The helical site on this ABM domain-containing protein from Gordonia poses a mixed chemical problem. Small nonpolar residues lie among acidic side chains and an arginine, so an antibody has to cover greasy patches while giving nearby charges suitable partners.

Target sequence: MNENEIVMIATFPNIPEENVAAFTAAVAESLDAVRTEKGNLQYDWFMDDDRSRCVVLERYRDAAAVVEHVGNVAEVLPRLAQLGGGVEIDVLGTLPADLHAALESRVRAIHGLVAGK

Starting antibody Fv: VH: DVQLQESGPSLVKPSQTLSLTCSVTGDSITRDPRSWIRKFPGNRLEYMGYVFDPKDIFYNPSLKSRISITRDTSKNQYYLDLNSVTTEDTATYYCANGFLKYWGQGTLVTVSA VL: DIVLTQSPATLSVTPGNSVSLSCRASQSIIAFLHWYQQKSHESPRLLIKFSTKLHSGIPSRFSGSGSGTDFTLSINSVETEDFGMYFCQQSVREPYTFGGGTKLEIK

Backbone model:
């Protein structure tokens, strides 16, 4: 992981059974919305066996790529959160102070890079 | 085609409640937050607040407890109530979706004795 | 509240020339800055979202730039239909706020 890269782990902790179809449709919207993001290096969606919980692994070249992504998913993310029991974000890497402040209500934890291969 | 249309009185007396309706076609009002914005004489715009679901509501602190935004999903309509109006509340009122992509045509409300 | 200051208040231009409109924020809004056009007796129309993203259906002569506190809306080769008011709006922090506007008028 390069020093400027930022990883985000987004969790939708509770997807009621009646919401699964709508949530899955909104995931497809998200994938379409990010299609042109050159700085989005990884954007993978994972569900548990019961389809009651979703985790997203997101890797960005830098903070500017994160800002671009936030803009592209601004319309679909609230609906995903509503359908999925909220959203909680863990960040690996360093967020600029102004971006951290803008995302503060959704960010659960930030961990800085200390070693890598 | 998404359309939003404001309706309500064009004249309200001071101390009364201003009540407006936004009627929406071509989109569900439950899809995203639903906003009210007003434009004062002199071109100053003010974001008034939104409703998204029964528990996700925002009101501009400048309006304090005078504002209420509610919705009726069966009619695909949402509403603005502004209590205790004064002449300073004279403005054009717009409804819009929460991302301000779709706007109504606006309705001028004059507050005058 | 975050104050957005637009300048100039009025900008006179001959059609065919290019112009730039300024919006400055009282604190960093990153890139959460949006531009609207409003013609006489019409509702606002979204032009640019998130500082640089051209909204669907908006002509490519419109563009946006900037981040942090200083933002610019540019119009290349102004056309007669472009005259009217232009507003910036921030969405980084509630309450969302608008600039005071720039009037674009024929020279």
């Amino acid at each position: 992981m390069n020093e400027n890269e930022i990883v985000m782990i987004a969790t939708f902790p509770n997807i009621p059974e009646e919401n699964v179809a709508a949530f899955t449709a909104a995931v497809a919207e998200s994938l379409d919305a990010v299609r042109t993001e050159k700085g989005n290096l990884q954007y993978d969606w994972f569900m548990d066996d019961d389809r009651s919980r979703c985790v997203v692994l997101e890797r960005y070249r830098d903070a500017a790529a994160v800002v671009e992504h936030v803009g592209n998913v601004a319309e679909v993310l609230p609906r995903l959160a509503q359908l999925g029991g909220g959203v909680e974000i863990d960040v690996l890497g360093t967020l600029p102070a102004d971006l951290h402040a803008a995302l503060e209500s959704r960010v659960r934890a930030i961990h800085g890079l200390v070693a890598g291969k | 085609d998404v359309q939003l249309q404001e309706s309500g009185p064009s004249l309200v007396k001071p101390s009364q409640t201003l009540s407006l309706t936004c009627s929406v076609t071509g989109d569900s009002i439950t899809r995203d937050p639903r906003s009210w914005i007003r434009k004062f004489p002199g071109n100053r715009l003010e974001y008034m607040g939104y409703v998204f679901d029964p528990k996700d509501i925002f009101y501009n602190p400048s309006l304090k407890s005078r504002i209420s935004i509610t919705r009726d999903t069966s009619k695909n309509q949402y509403y603005l109530d502004l209590n205790s109006v004064t002449t300073e509340d004279t403005a054009t009122y717009y409804c819009a979706n929460g991302f301000l992509k779709y706007w109504g045509q606006g309705t001028l409300v004059t507050v005058s004795a | 509240d975050i104050v957005l200051t637009q300048s100039p208040a009025t900008l006179s231009v001959t059609p065919g020339n290019s112009v730039s409109l300024s919006c400055r924020a009282s604190q960093s809004i990153i890139a959460f800055l949006h531009w609207y056009q409003q013609k006489s007796h019409e509702s606002p129309r979204l032009l640019i979202k998130f500082s640089t993203k051209l909204h669907s259906g908006i002509p490519s002569r419109f563009s946006g730039s900037g981040s942090g506190t200083d933002f610019t809306l540019s119009i290349n080769s102004v056309e007669t239909e472009d005259f009217g008011m232009y507003f910036c709006q921030q969405s980084v922090r509630e309450p969302y706020t608008f600039g005071g506007g720039t009037k674009l008028e024929i020279k």

Numbering runs sequentially along each chain. Antibody residues carry a heavy-chain or light-chain label, and the rest belong to the target. All structures and outcomes here come from computation, with nothing measured at the bench.

## Candidate 1

The first candidate pairs heavy-chain K101->R with light-chain R93->Y. The lysine forms a salt bridge with target E75, while the old arginine only grazes A101. With both mutations, the antibody is predicted to grip better, and it becomes the running best.

Heavy-chain R101 keeps the bridge, and light-chain Y93 brushes D98, A101 and A102. Either change could account for the gain.

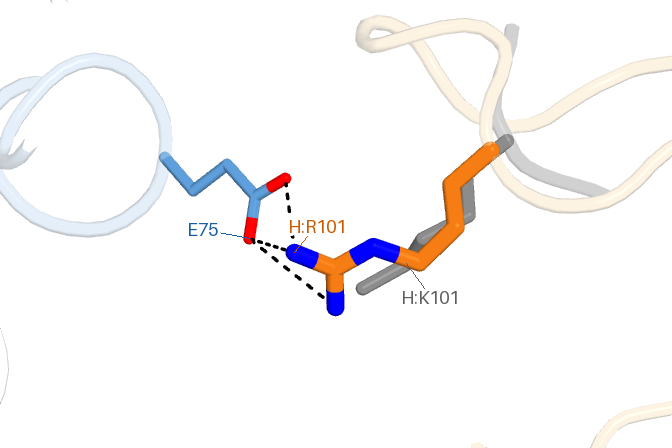
Heavy-chain K101->R beside E75, with the old side chain gray, the new one orange and target residues blue. In every panel, a dashed line is a polar contact in that particular model; a bond that most other predictions lack is treated as absent in the text.

## Candidate 2

Light-chain I30->L alters a residue nestled against target V67, D98 and L99, and light-chain K53->Q one that skims E68 and N72. Given this pair, the variant is expected to fall far short of the running best.

No reliable pose emerges. Shifted branching or a lost charge could be responsible.

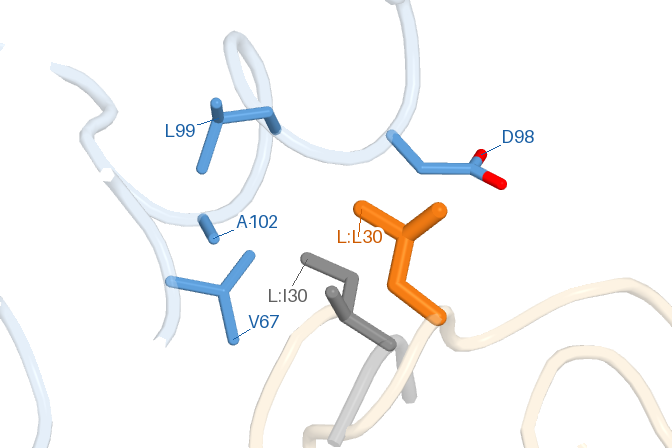
Light-chain I30->L among target V67, D98, L99 and A102.

## Candidate 3

Heavy-chain R31->S, in CDR-H1, replaces an arginine that forms a salt bridge with target E29 and lies against R79 despite their like charges. Assuming this mutation, the modelled complex is much less stable.

Its geometry is uncertain, but serine is short and neutral, so the bridge and packing probably outweigh any repulsion from R79.

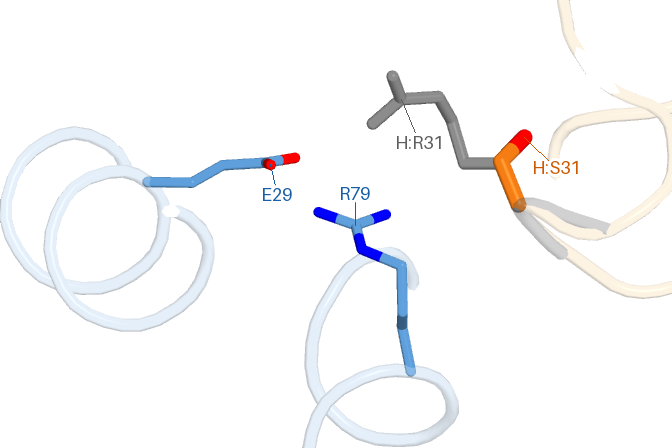
Heavy-chain R31->S overlaid on the earlier pose, near target E29 and R79.

## Candidate 4

Light-chain I30->V removes one carbon from the CDR-L1 side chain touching target V67, D98 and L99. With valine, the predicted grip is far better, and this becomes the running best.

Valine keeps the same partners, while light-chain Y93 now packs against A101 and A102 and hydrogen-bonds to the A102 backbone. Less bulk may let the neighbouring loop settle closer.

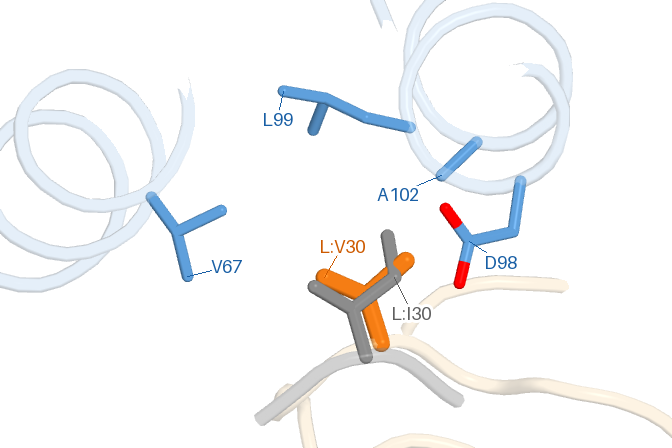
Light-chain I30->V among target V67, D98, L99 and A102.

## Candidate 5

Heavy-chain R31->Y swaps out the partner of target E29 and R79, while light-chain F32->I replaces a ring resting on V70. Given both, the variant is expected to bind far more weakly than the running best.

It has no dependable pose. Losing the charge fits the serine result, though losing the ring may also matter.

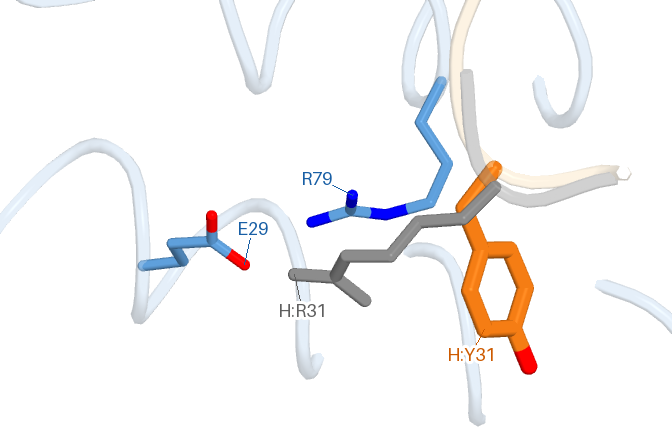
Heavy-chain R31->Y overlaid on the earlier pose, near target E29 and R79.

## Candidate 6

Light-chain S28->H changes a serine that sits against target D98 and hydrogen-bonds to it. Assuming histidine here, the computed complex is far less stable.

The antibody cannot be placed with confidence. Histidine can donate a hydrogen bond, but its ring may be too bulky where a small hydroxyl fits.

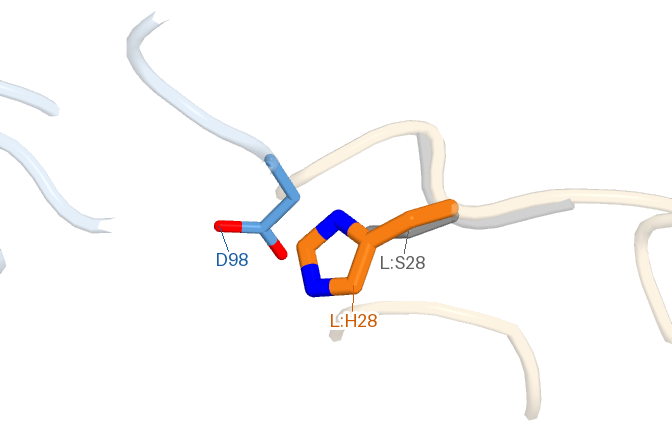
Light-chain S28->H overlaid on the earlier pose, beside target D98.

## Candidate 7

Light-chain F32->Y adds a hydroxyl to the ring on target V70. With it, the antibody is predicted to grip much worse.

Tyrosine still touches V70 and also reaches V67, so lost contacts do not explain the drop. Burying a polar group among nonpolar side chains is one plausible cost.

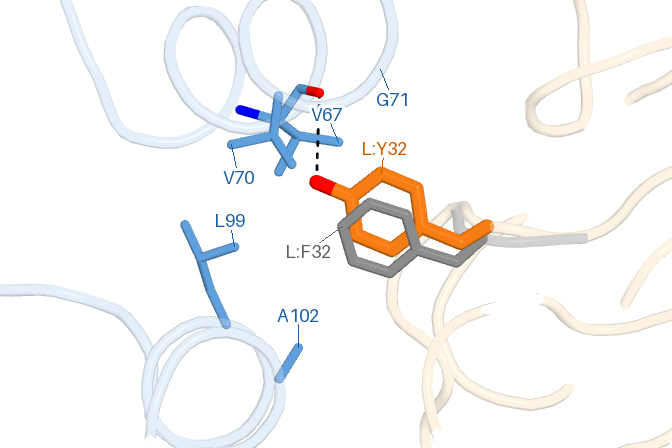
Light-chain F32->Y with target V67, V70, G71, L99 and A102.

## Candidate 8

Light-chain V30->L enlarges the residue tucked against target V67, D98 and L99. Given leucine, expected binding falls well below the running best.

As in candidate 2, the pose is unresolved, this time from leucine alone. Isoleucine is the same size and is tolerated, which suggests that branching next to the backbone matters.

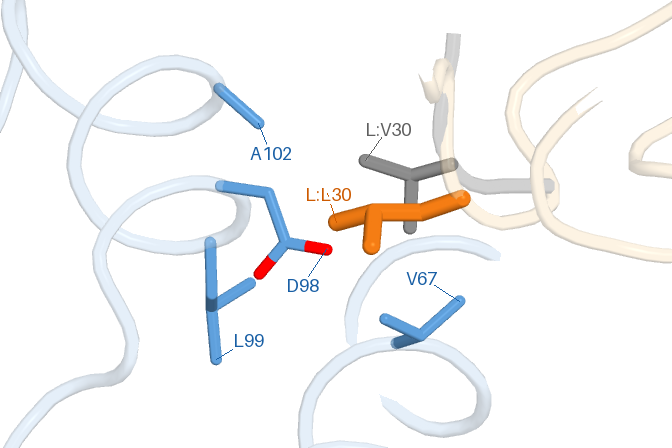
Light-chain V30->L among target V67, D98, L99 and A102.

## Candidate 9

Light-chain S28->M replaces the hydrogen-bond donor to target D98, and light-chain K49->G strips a framework side chain that just reaches E75. Assuming both, the modelled complex is much less stable.

No convincing pose appears. Methionine offers D98 no hydroxyl, and glycine removes a positive charge near an acid, so either could hurt.

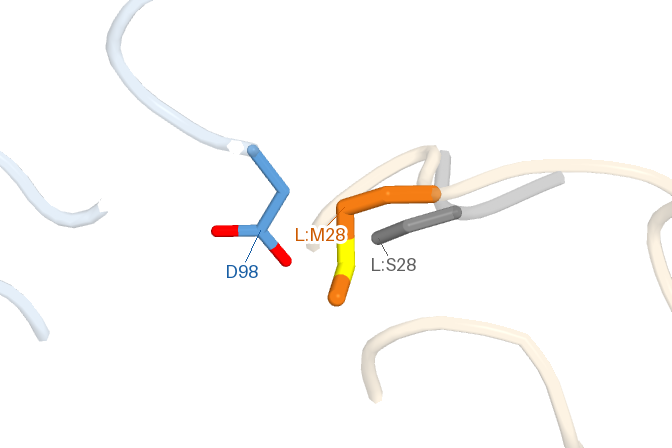
Light-chain S28->M overlaid on the earlier pose, beside target D98.

## Candidate 10

Heavy-chain R31->G deletes the side chain meeting target E29 and R79, while light-chain F50->L shrinks one lying on G71 and A74. With these mutations, the predicted grip is far worse.

The glycine merely grazes E75 and R79, the leucine keeps only G71, and the light-chain V92 backbone gains a hydrogen bond to R106. The missing E29 bridge is a likely cause, although leucine's share is unknown.

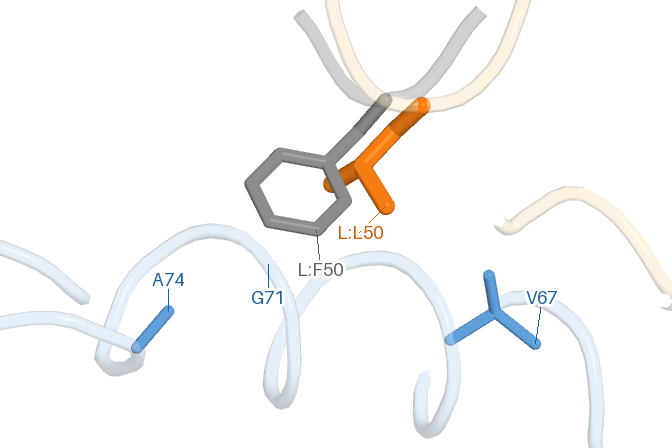
Light-chain F50->L near target V67, G71 and A74.

## Candidate 11

Light-chain V30->T trades a methyl for a hydroxyl against target V67, D98 and L99. Given threonine, the variant is expected to trail the running best by a wide margin.

Its placement is uncertain. Threonine has nearly valine's shape, so polarity beside V67 and L99 is the probable problem.

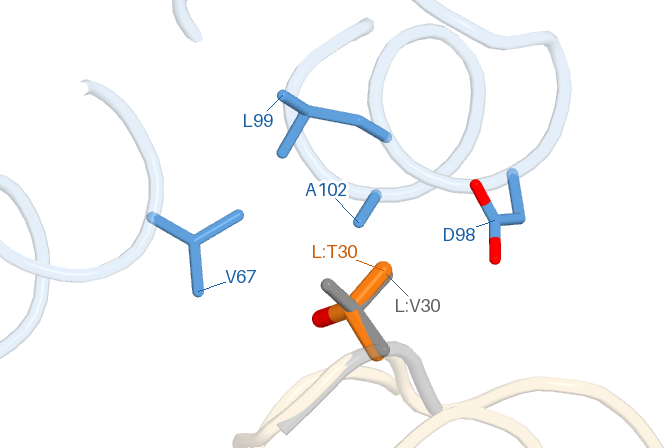
Light-chain V30->T overlaid on the earlier pose, among target V67, D98, L99 and A102.

## Candidate 12

Light-chain F32->A cuts the ring on target V70 back to a methyl. Assuming alanine, the computed complex is far less stable.

There is no trustworthy pose to inspect, but such a small residue presumably leaves a gap over V70.

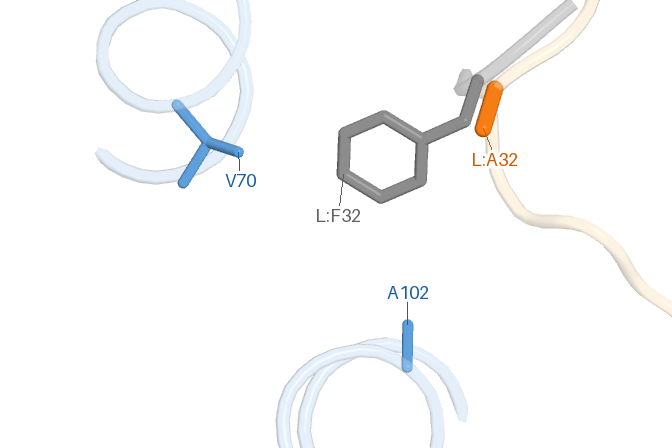
Light-chain F32->A overlaid on the earlier pose, near target V70 and A102.

## Candidate 13

Light-chain F32->N puts an amide in place of the same ring on target V70. With asparagine, the antibody is predicted to hold on much more weakly.

The pose is again unsettled. A short polar group seems a poor match for a valine, which offers its side chain no hydrogen bonds.

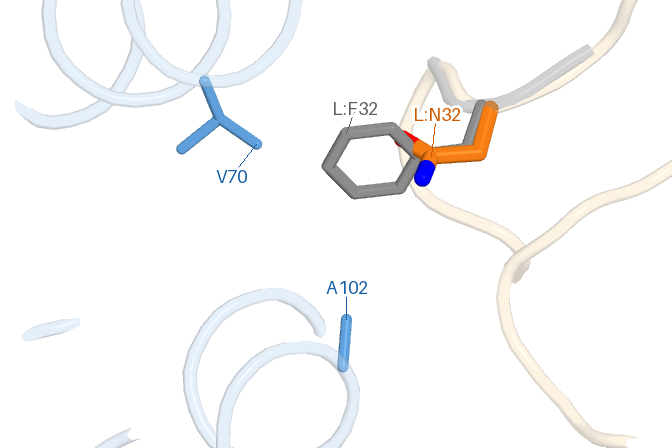
Light-chain F32->N overlaid on the earlier pose, near target V70 and A102.

## Candidate 14

Light-chain F32->L keeps the residue facing target V70 nonpolar but makes it aliphatic. Given leucine, expected binding is far below that of the running best.

No firm pose results. Hydrophobicity alone appears insufficient, and the substitutions here together point to a flat ring without a polar tip.

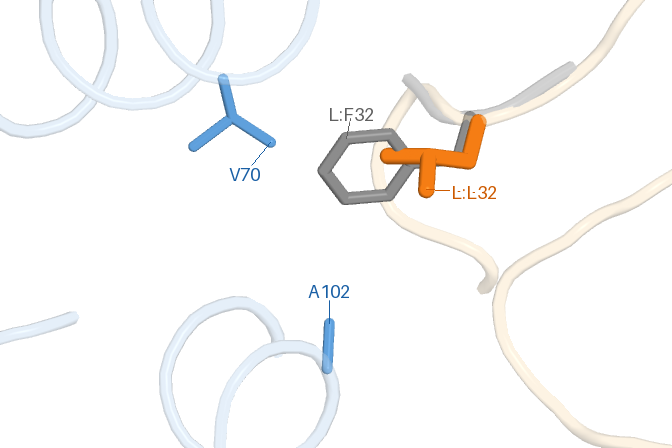
Light-chain F32->L overlaid on the earlier pose, near target V70 and A102.

## Candidate 15

Heavy-chain T30->D adds a charge where threonine skims target Q82, and light-chain V92->Y enlarges a residue resting on A102. Assuming both, the modelled complex is much less stable.

The binding mode is unclear. Tyrosine may crowd the helix around A102, but the aspartate's effect cannot be separated out.

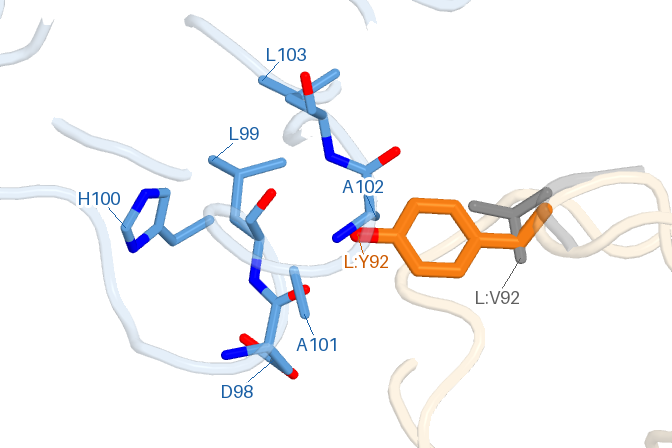
Light-chain V92->Y overlaid on the earlier pose, beside target residues D98 through L103.

## Candidate 16

Light-chain K53->H changes the CDR-L2 lysine that lightly touches target E68 and N72. With histidine, the predicted grip is worse.

The same light contacts remain, so they explain little. Histidine is mostly neutral and may lose lysine's attraction to E68.

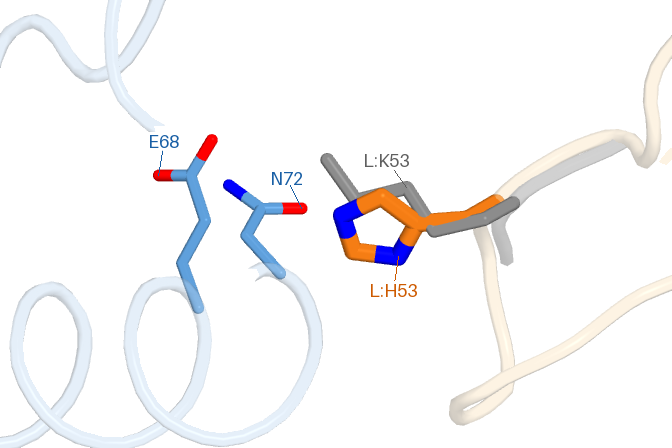
Light-chain K53->H near target E68 and N72.

## Candidate 17

Light-chain F50->M exchanges the ring on target G71 and A74 for a flexible chain. Given methionine, the variant is expected to surpass the running best, and it takes over that role.

Methionine packs against G71 alone, and heavy-chain R31 gains a backbone hydrogen bond with R79. Flexibility may let the antibody seat itself a little differently. The A74 contact, also lost in candidate 10, seems dispensable from this position.

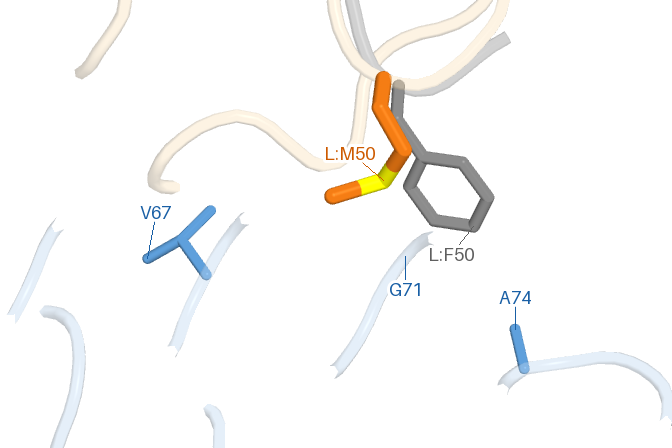
Light-chain F50->M near target V67, G71 and A74.

## Candidate 18

Heavy-chain F52->V replaces a ring lying on target P78 and Q82, and light-chain F32->L replaces the one on V70. Assuming this pair, the computed complex is far less stable.

It yields no credible pose. The leucine alone already caused a large predicted loss, so this says little about the valine.

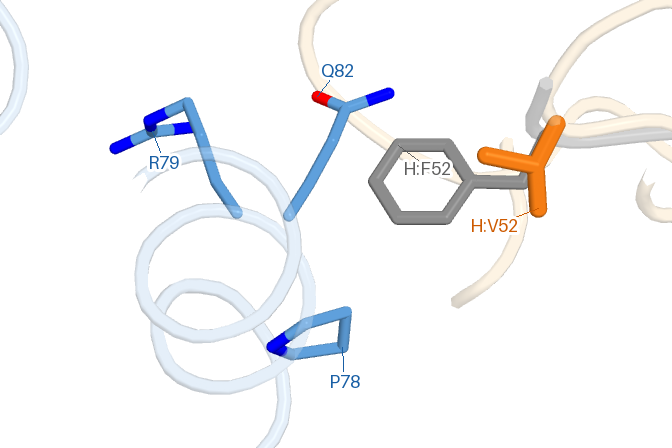
Heavy-chain F52->V overlaid on the earlier pose, near target P78, R79 and Q82.

## What the target wants

Candidate 17 is the best design overall, carrying heavy-chain K101->R and light-chain I30->V, F50->M and R93->Y. It has a confidently modelled interface and is predicted to bind far better than the starting antibody.

Final sequence: VH: DVQLQESGPSLVKPSQTLSLTCSVTGDSITRDPRSWIRKFPGNRLEYMGYVFDPKDIFYNPSLKSRISITRDTSKNQYYLDLNSVTTEDTATYYCANGFLRYWGQGTLVTVSA VL: DIVLTQSPATLSVTPGNSVSLSCRASQSIVAFLHWYQQKSHESPRLLIKMSTKLHSGIPSRFSGSGSGTDFTLSINSVETEDFGMYFCQQSVYEPYTFGGGTKLEIK

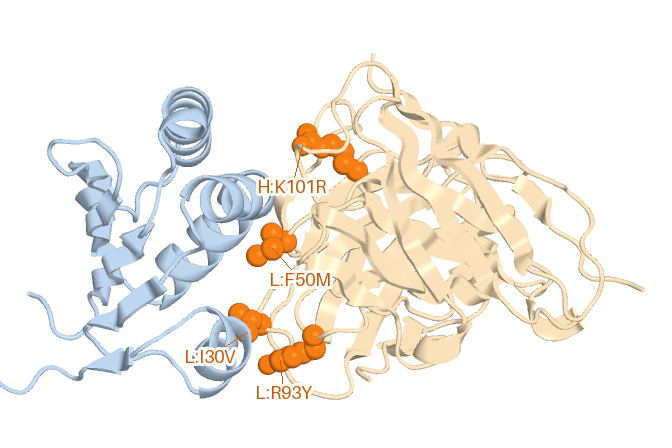
The final complex, with the target pale blue, the antibody pale orange and side chains that differ from the start as orange spheres.

The predictions favor a closely fitted nonpolar patch: small, beta-branched light-chain V30 against target V67 and L99, the plain ring of light-chain F32 on V70, and flexible light-chain M50 over G71. Around it, they favor a partner for each acid: heavy-chain R31 for E29, heavy-chain R101 for E75, the small hydroxyl of light-chain S28 for D98, and probably light-chain K53 near E68.

Other contacts are less well tested. Light-chain V92 and Y93 cover target A102, heavy-chain F52 and F99 lie along the helix around P78, and heavy-chain D53 hydrogen-bonds to Q82.

The predictions argue against losing heavy-chain R31, enlarging light-chain S28, placing leucine or a polar group at light-chain position 30, or replacing light-chain F32, even with tyrosine. On this surface, they favor exact shape and well-placed polarity over extra bulk.